# Redesigning a minibinder against a Bacillaceae group-specific protein

The target is the group-specific protein from Bacillaceae, and the sequence used here may be one domain of it.

Target sequence: MINPFGDMPFPCPILPSKSKRCSPVSPNKIGCKCDFKKSKLFCTSENGTLNIDVLPNVDFWQNVATLKVCQEDCSEVLHTVSGIISSAATSFGIPTLTTILLNNTFRIIDEFGREVCQHTFSFSQDVTAPANTTVAVDFPFCFQCCDRPRQCESNTTYRLQVSGESENLSLIRDTSWEAIVWENC

Starting binder: RRKIYYLLVKLNGRLMRERTGVEVDEDISDEDAEREVEKAGKRVLTKIEGVTEVRVESVEDEDN

A model of the two together, with the target as the first chain:
């Protein structure tokens, strides 16, 4: 009953070889046809804040969020992460022009410590803070990455981590993280 | 003249940094300027909820 390839001779398929699934290869100008058993969606969001530390060591990773993904054999996982880095410009006395510079790296790791992906965001903005005030500037970020876990048949807990420093008070807020799992093939 | 101050700020138990430019009177010693900047920094930055410590960490000349 459940051979997803019984009546589909196409290369988009089969075994744990994911190289042929829904490939954009179009040898006859006919689109790729793929069999999916199902897809699952897993989500989390973090309403809290994480202050970005001044630590100088670029190998220091801070945990931002955790997402548990329930999956079966030979799944592929698409992660989508978004959030806001909020930074402050401060003035003492007179209105002050500040260049906010951020250089922060995000990564997703699995529970075994394997890095799924890394993304670095560099933001720059000139901000004039009024006299004797602090003004916040928000930098939205978003990234995606795919994971093709080498371990089949396991539930996976992923961690989102951030590294890097800021020369201005900075925090991460409103993190939203989704994982879509395809368990076909 | 114009100097860049880096303030060390403790917010919710974590150490953070705030960089800002300050116009400094040429008649004021560097030591007196630092004390005035630290005082102003405490006044302004402690308005942020959760800030518990503010002090000057370092200073540089902007044009040099």
């Amino acid at each position: 009953m459940i051979n997803p390839f019984g009546d589909m001779p196409f290369p988009c398929p089969i075994l744990p070889s994911k190289s042929k699934r829904c490939s954009p290869v179009s040898p006859n100008k006919i689109g790729c046809k793929c069999d999916f058993k199902k897809s699952k969606l897993f989500c989390t969001s973090e309403n809290g804040t994480l202050n970005i530390d001044v630590l100088p060591n670029v190998d220091f990773w801070q945990n931002v969020a955790t997402l548990k993904v329930c999956q079966e054999d030979c799944s592929e996982v698409l992660h989508t992460v978004s959030g806001i880095i909020s930074s402050a410009a401060t003035s003492f006395g007179i209105p002050t022009l500040t260049t906010i510079l951020l250089n922060n790296t995000f990564r997703i790791i699995d529970e075994f410590g394997r890095e799924v992906c890394q993304h670095t965001f560099s933001f720059s903005q000139d901000v004039t803070a009024p006299a004797n005030t602090t003004v916040a500037v928000d930098f939205p970020f978003c990234f995606q990455c795919c994971d093709r876990p080498r371990q089949c048949e396991s539930n996976t807990t992923y961690r989102l981590q951030v590294s890097g420093e800021s020369e201005n008070l900075s925090l991460i807020r409103d993190t939203s993280w989704e994982a879509i799992v395809w368990e076909n093939c | 003249r114009r100097k860049i101050y880096y303030l060390l700020v403790k917010l919710n138990g974590r150490l953070m940094r705030e960089r800002t430019g300050v116009e400094v009177d040429e008649d004021i010693s560097d030591e007196d300027a630092e004390r005035e900047v630290e005082k102003a920094g405490k006044r302004v930055l402690t308005k942020i909820e959760g800030v518990t410590e503010v002090r000057v960490e370092s200073v540089e000349d902007e044009d040099n």

Structures and binding effects alike come from computer prediction, so they are best read as reasonable guesses that no experiment has tested.

## Trial 1: R14Q and R17E

The binder is changed by R14Q and R17E, both on its second strand. What follows for predicted binding is impairment, and the starting design remains the running best. In that design, R14 forms a salt bridge with the target's D53 and lies against N51. R17 packs against V54 and E167 and pairs backbone to backbone with L169. Q14 keeps only slight contact around D53, while E17 retains the pairing and the V54 contact but loses E167. Both substitutions remove positive charge close to acidic target residues, which probably hurts, though the pair doesn't show which matters more.

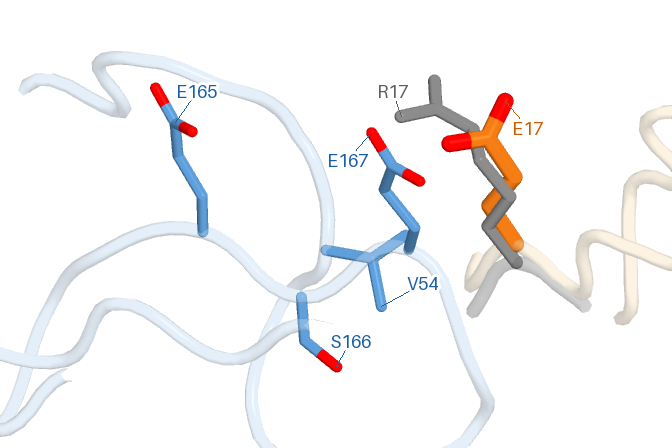
Close-up of R17E, with the old side chain in gray, the new one in orange and the target's V54, E165, S166 and E167 in blue. Here and below, any dashes link polar atoms that lie close in one sampled model; the text counts only contacts that most of the models share.

## Trial 2: R17S and R43H

This trial combines R17S on strand 2 with R43H on the helix. Versus the running best, the double variant is predicted to bind worse, so neither substitution is kept. R17 again starts out packed on the target's V54 and E167, with its backbone paired to L169; R43 only grazes N132. The prediction can't place either new side chain reliably, so there are no new contacts to read. Serine is short and uncharged, and it probably can't replace arginine's reach towards E167. Any contribution from R43H remains unseparated.

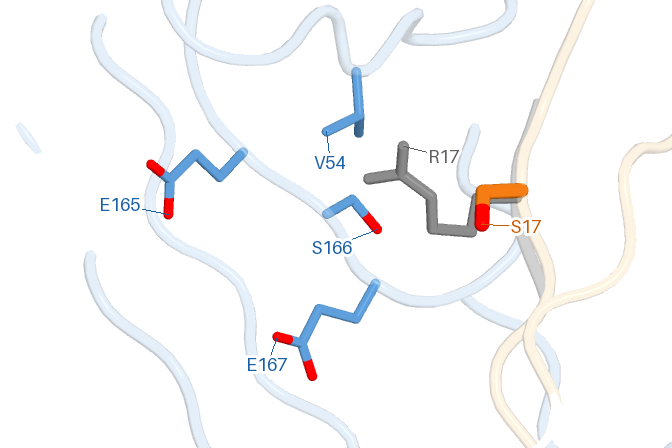
Close-up of R17S beside the target's V54, E165, S166 and E167.

## Trial 3: V44Y

V44 sits on the binder's helix, and here it becomes tyrosine. The V44Y variant is predicted to bind much more weakly, and the running best stands. The valine it replaces packs against the target's F92, N132 and T133. With tyrosine in its place, the model no longer settles on a dependable arrangement at this position. Chemistry alone doesn't account for the size of the loss: tyrosine is larger but aromatic, and could in principle lie well against F92. The contacts leave the result unexplained.

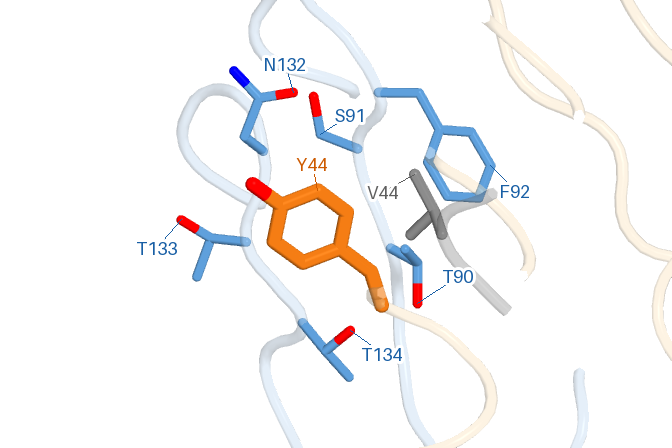
Close-up of V44Y with the target's T90, S91, F92, N132, T133 and T134.

## Trial 4: L15A, R17P, R19Y and A40D

Three of these substitutions fall on strand 2 and the fourth, A40D, on the helix. Upon L15A, R17P, R19Y and A40D together, the complex with the target is predicted to form far less readily, and all four are dropped. In the running best, L15, R17 and R19 pair through their backbones with the target's V54, L169 and E167 respectively. R19 also forms a salt bridge with E167, and A40 rests against F92. None of the four replacements is placed with confidence. Proline is a poor fit for regular strand pairing, so R17P may well contribute, but a group of four can't assign the blame.

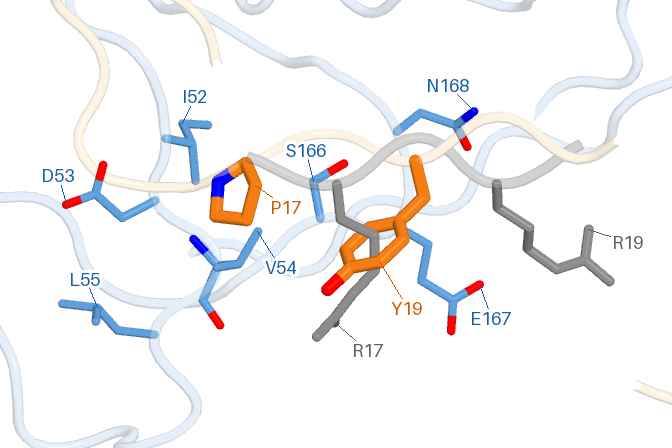
Close-up of R19Y and R17P, laid onto the earlier design's pose, with the target's I52, D53, V54, L55, S166, E167 and N168.

## Trial 5: E18K

E18, in the middle of strand 2, is replaced by lysine. On this prediction, E18K would make binding much weaker, and E18 stays. The glutamate is among the busiest residues in the interface: its side chain hydrogen-bonds to the backbones of the target's T90 and L169 and to the side chains of T90 and N168, while packing against T90, N168 and L169. No trustworthy position emerges for K18. Lysine reverses the charge and probably can't take over the same set of hydrogen bonds.

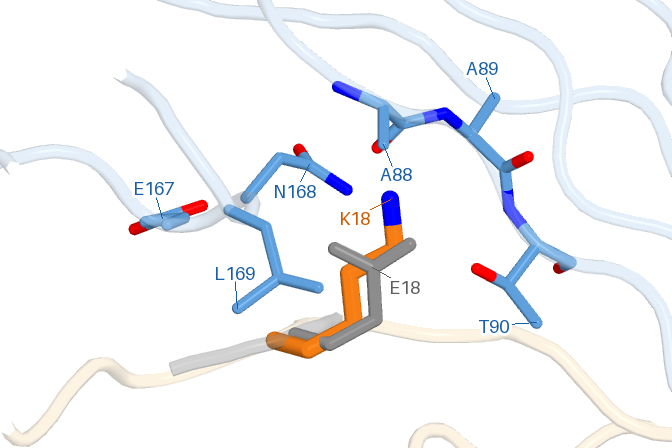
Close-up of E18K, laid onto the earlier design's pose, with the target's A88, A89, T90, E167, N168 and L169.

## Trial 6: G21P and V59A

The binder is changed by G21P, near the end of strand 2, and V59A, on strand 3. What follows is a predicted enhancement of binding, and both substitutions are carried forward in a new running best. G21 has no side chain to offer and merely brushes the target's T96; P21 packs against T96 and T98. Position 59 makes no steady contact with the target before or after. The gain therefore probably comes from the proline's added nonpolar surface, although the two changes are never tested apart.

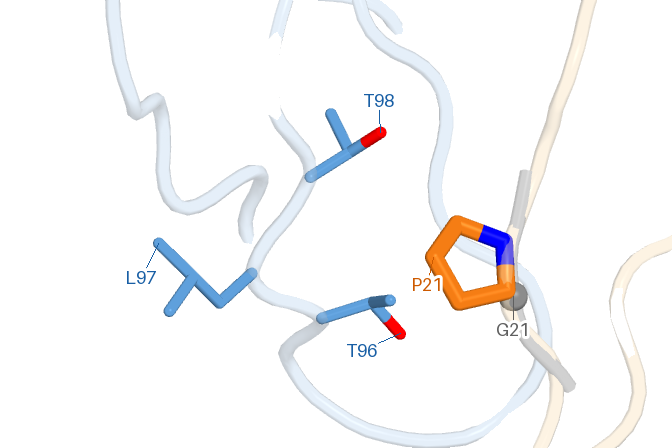
Close-up of G21P with the target's T96, L97 and T98.

## Trial 7: L15M, E18T, R19H and L45T

Three strand 2 positions change again, in L15M, E18T and R19H, along with L45T on the helix. Versus the running best, the four together are predicted to bind far worse, and none is kept. Before the change, L15 pairs with the target's V54, E18 holds its hydrogen bonds around T90, N168 and L169, R19 pairs with E167 and forms a salt bridge to it, and L45 packs on T90. The prediction commits to no position for any of the new side chains. Threonine is much shorter than glutamate and probably can't span the same partners, but the other three substitutions may matter just as much.

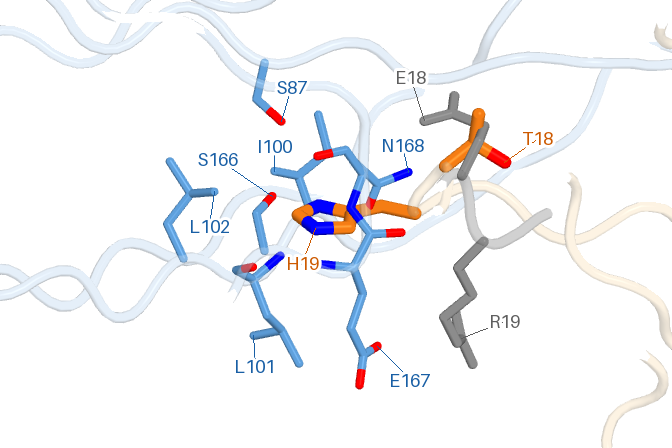
Close-up of R19H and E18T, laid onto the earlier design's pose, with the target's S87, I100, L101, L102, S166, E167 and N168.

## Trial 8: L11K, E18Q, T20V and V44Y

These four substitutions touch strand 1 (L11K), strand 2 (E18Q and T20V) and the helix (V44Y). The combined variant is predicted to bind far more strongly, and all four join the running best.

L11 packs on the target's N51, whereas K11 reaches D53 and forms a salt bridge with it. Q18 still hydrogen-bonds to N168 and the backbone of L169, gives up its bonds to T90 and gains one to the backbone of A88. V20 packs on T90 as well as F92, where T20 touches F92 alone. Y44 lies against F92 and N132, without valine's contact to T133.

Elsewhere, R2 hydrogen-bonds to the backbone of L97 and N12 to D53. R14 gives up its salt bridge with D53 and packs on L55 instead, and L15 loses its pairing with V54. Placing a positive lysine beside D53 is a plausible source of some of the gain, but no single substitution can claim it. V44Y, which fails alone in trial 3, is tolerated in this changed background.

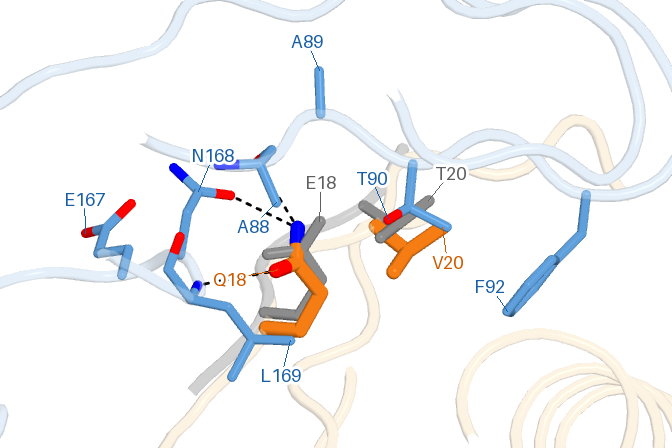
Close-up of E18Q and T20V with the target's A88, A89, T90, F92, E167, N168 and L169.

## Trial 9: R2E, V9G, K11N and A40L

Three changes land on strand 1, and A40L lands on the helix. Upon R2E, V9G, K11N and A40L, the complex is predicted to form far less readily, so the running best keeps its original residues at all four positions. There, R2 hydrogen-bonds to the backbone of the target's L97, V9 packs on L169, K11 forms its salt bridge with D53, and A40 sits against F92. All four replacements are left without a reliable placement. K11N removes the positive charge facing D53, a likely cost, though not one this group isolates.

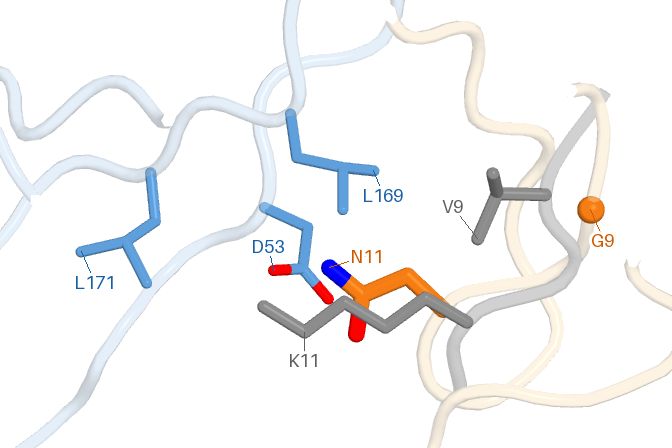
Close-up of K11N and V9G, laid onto the earlier design's pose, with the target's D53, L169 and L171.

## Trial 10: E23L and S58D

E23 lies at the far end of strand 2 and S58 on strand 3. On this prediction, E23L with S58D would make binding much weaker, and both are discarded. E23 packs on the target's I94, while S58 has no steady contact. Neither new residue is modelled with confidence. A leucine beside I94 looks reasonable on paper, so the contacts don't explain the loss, and the pair leaves open which change causes it.

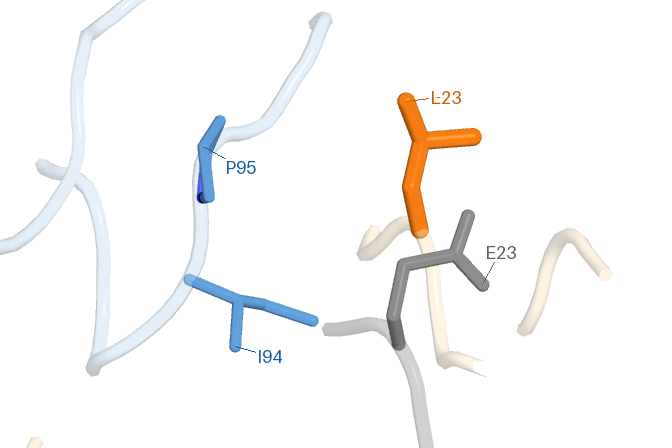
Close-up of E23L with the target's I94 and P95.

## Trial 11: Y6R

Y6, on strand 1, becomes arginine. The binder changed by Y6R is predicted to gain in binding, and R6 is carried forward in a new running best. Y6 only skims the target's E167, whereas R6 forms a salt bridge with it. Other contacts appear too: R2 packs on T96, V20 packs on S91, and the backbone of P21 hydrogen-bonds to S91. As the only substitution here, Y6R accounts for the improvement, most likely by bringing opposite charges together.

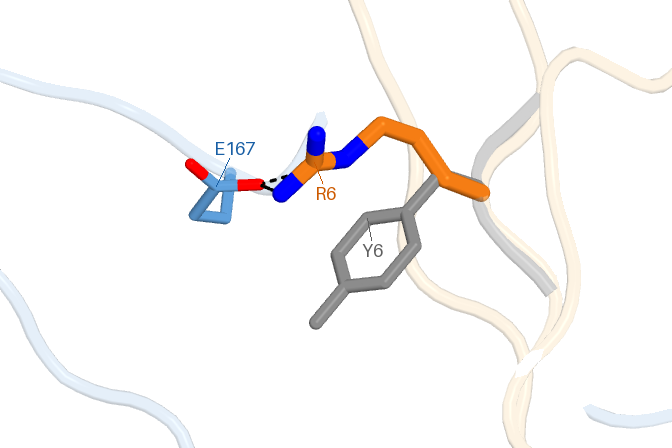
Close-up of Y6R beside the target's E167.

## Trial 12: L15V and P21V

Both substitutions are on strand 2. Versus the running best, L15V with P21V is predicted to bind far worse, and P21 and L15 remain. L15 has only slight contact with the target's P56, and V15 has none that lasts. The larger change is at 21: the proline's contacts with S91, T96 and T98 give way to backbone pairing and packing with E167, and the whole pose shifts. R2 loses T96 and V20 loses S91. Valine suits strand pairing better than proline does, which may favor the shifted arrangement, though L15V can't be excluded as a contributor.

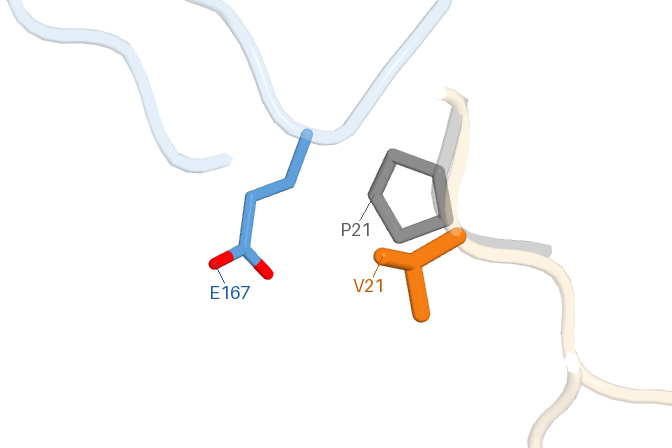
Close-up of P21V, with the old binder laid onto the new pose, beside the target's E167.

## Trial 13: Y44S

The helix residue Y44 is cut back to serine. The Y44S variant is predicted to bind more weakly, so the tyrosine stays. Y44 packs on the target's F92 and N132; S44 makes only faint contact with them and their neighbors. The contacts of R2 with T96, and of V20 and P21 with S91, also disappear. Serine is small and polar, so it probably leaves the aromatic F92 poorly covered.

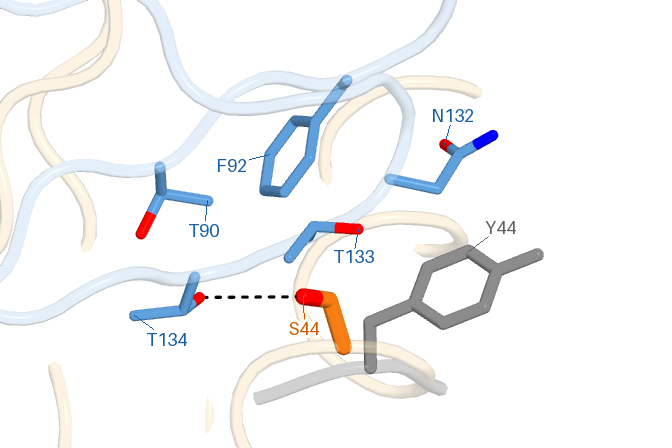
Close-up of Y44S with the target's T90, F92, N132, T133 and T134.

## Trial 14: R6A, L7M, K11A and V22E

The first three changes are on strand 1, and V22E is on strand 2. Upon R6A, L7M, K11A and V22E, the complex is predicted to form far less readily, and none is retained. In the running best, R6 and K11 form salt bridges with the target's E167 and D53, L7 packs on F92, and V22 lies loosely near S91 and F92. The model offers no dependable position for the replacements. Losing two positive charges opposite two acidic residues is a probable cost, but the four effects can't be separated.

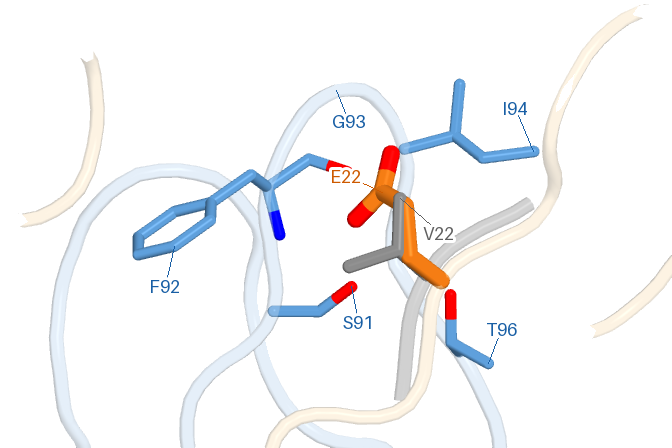
Close-up of V22E, laid onto the earlier design's pose, with the target's S91, F92, G93, I94 and T96.

## Trial 15: L45H

L45, on the helix next to Y44, becomes histidine. On this prediction, L45H would make binding much weaker, and the leucine is kept. L45 has only light contact with the target's T90, F92 and T134, and H45 can't be placed with any certainty. Histidine is more polar than leucine and may suit the area around F92 less well, yet such light contacts don't fully explain so large a loss.

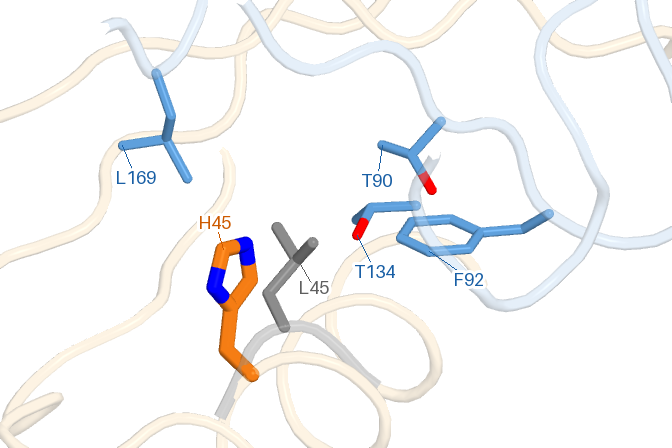
Close-up of L45H, laid onto the earlier design's pose, with the target's T90, F92, T134 and L169.

## Trial 16: R17H and Y44S

Y44S returns, now alongside R17H on strand 2. The double variant is predicted to bind worse than the running best, and neither change is adopted. H17 keeps the backbone pairing with the target's L169 and newly packs on P56. S44 still touches F92 but loses N132, and the contacts of R2 with T96 and of V20 and P21 with S91 vanish again. Since Y44S alone is also predicted to weaken binding, it probably contributes here; the separate effect of R17H remains unknown.

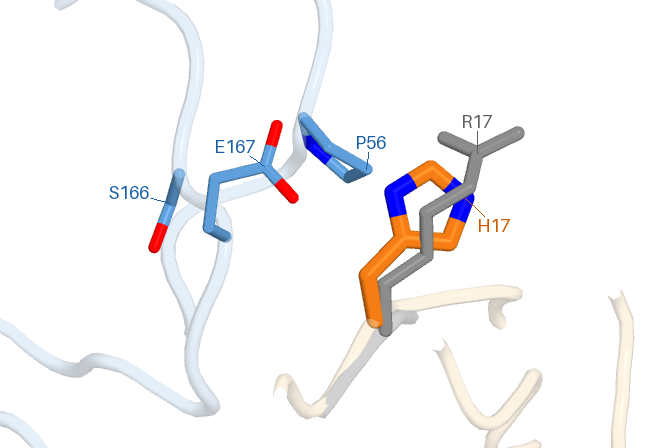
Close-up of R17H with the target's P56, S166 and E167.

## The overall best design

The best design is the one reached with Y6R in trial 11. It also carries L11K, E18Q, T20V, G21P, V44Y and V59A, and is predicted to bind far more strongly than the starting binder.

Final binder: RRKIYRLLVKKNGRLMRQRVPVEVDEDISDEDAEREVEKAGKRYLTKIEGVTEVRVESAEDEDN

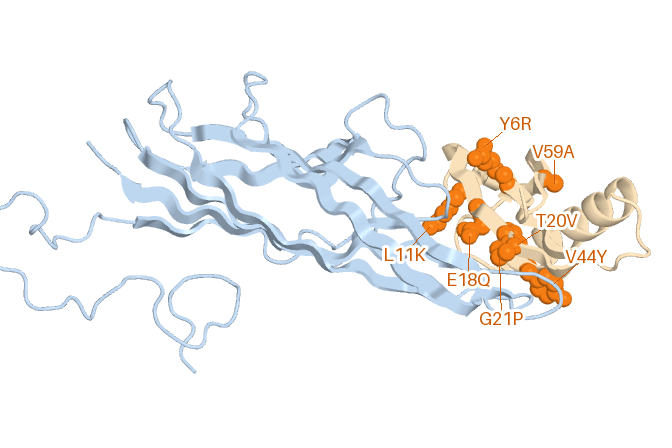
The whole final complex, with the target in pale blue, the binder in pale orange and the side chains that differ from the start shown as orange spheres.

## What this target wants from a binder

The predictions favor a binder whose second strand pairs with the target while its side chains meet a mix of acidic, polar and greasy patches. R17 and R19 supply the backbone pairing, to L169 and E167. Every replacement tried at either position sits in a losing combination, so keeping both arginines is the cautious choice. Between them, position 18 needs a side chain that can hydrogen-bond around N168 and L169: glutamate and glutamine both serve, while lysine is strongly disfavored.

Positive charge suits strand 1, where R6 faces E167 and K11 faces D53. The case for R6 is the clearer one, since Y6R is tested alone; K11 arrives in a group.

F92 wants nonpolar or aromatic cover, which L7, V20, V37, A40 and Y44 provide. Tyrosine at 44 depends on its surroundings: it fails in the starting design, yet trimming it to serine later weakens predicted binding. L45 is also best left alone. At position 21, proline is favored for its contacts with T96 and T98, with the caution that it is only ever tested alongside other changes.

On these predictions, the things to avoid are lost positive charge near D53 and E167, a lysine at 18, and polar replacements on the helix face near F92.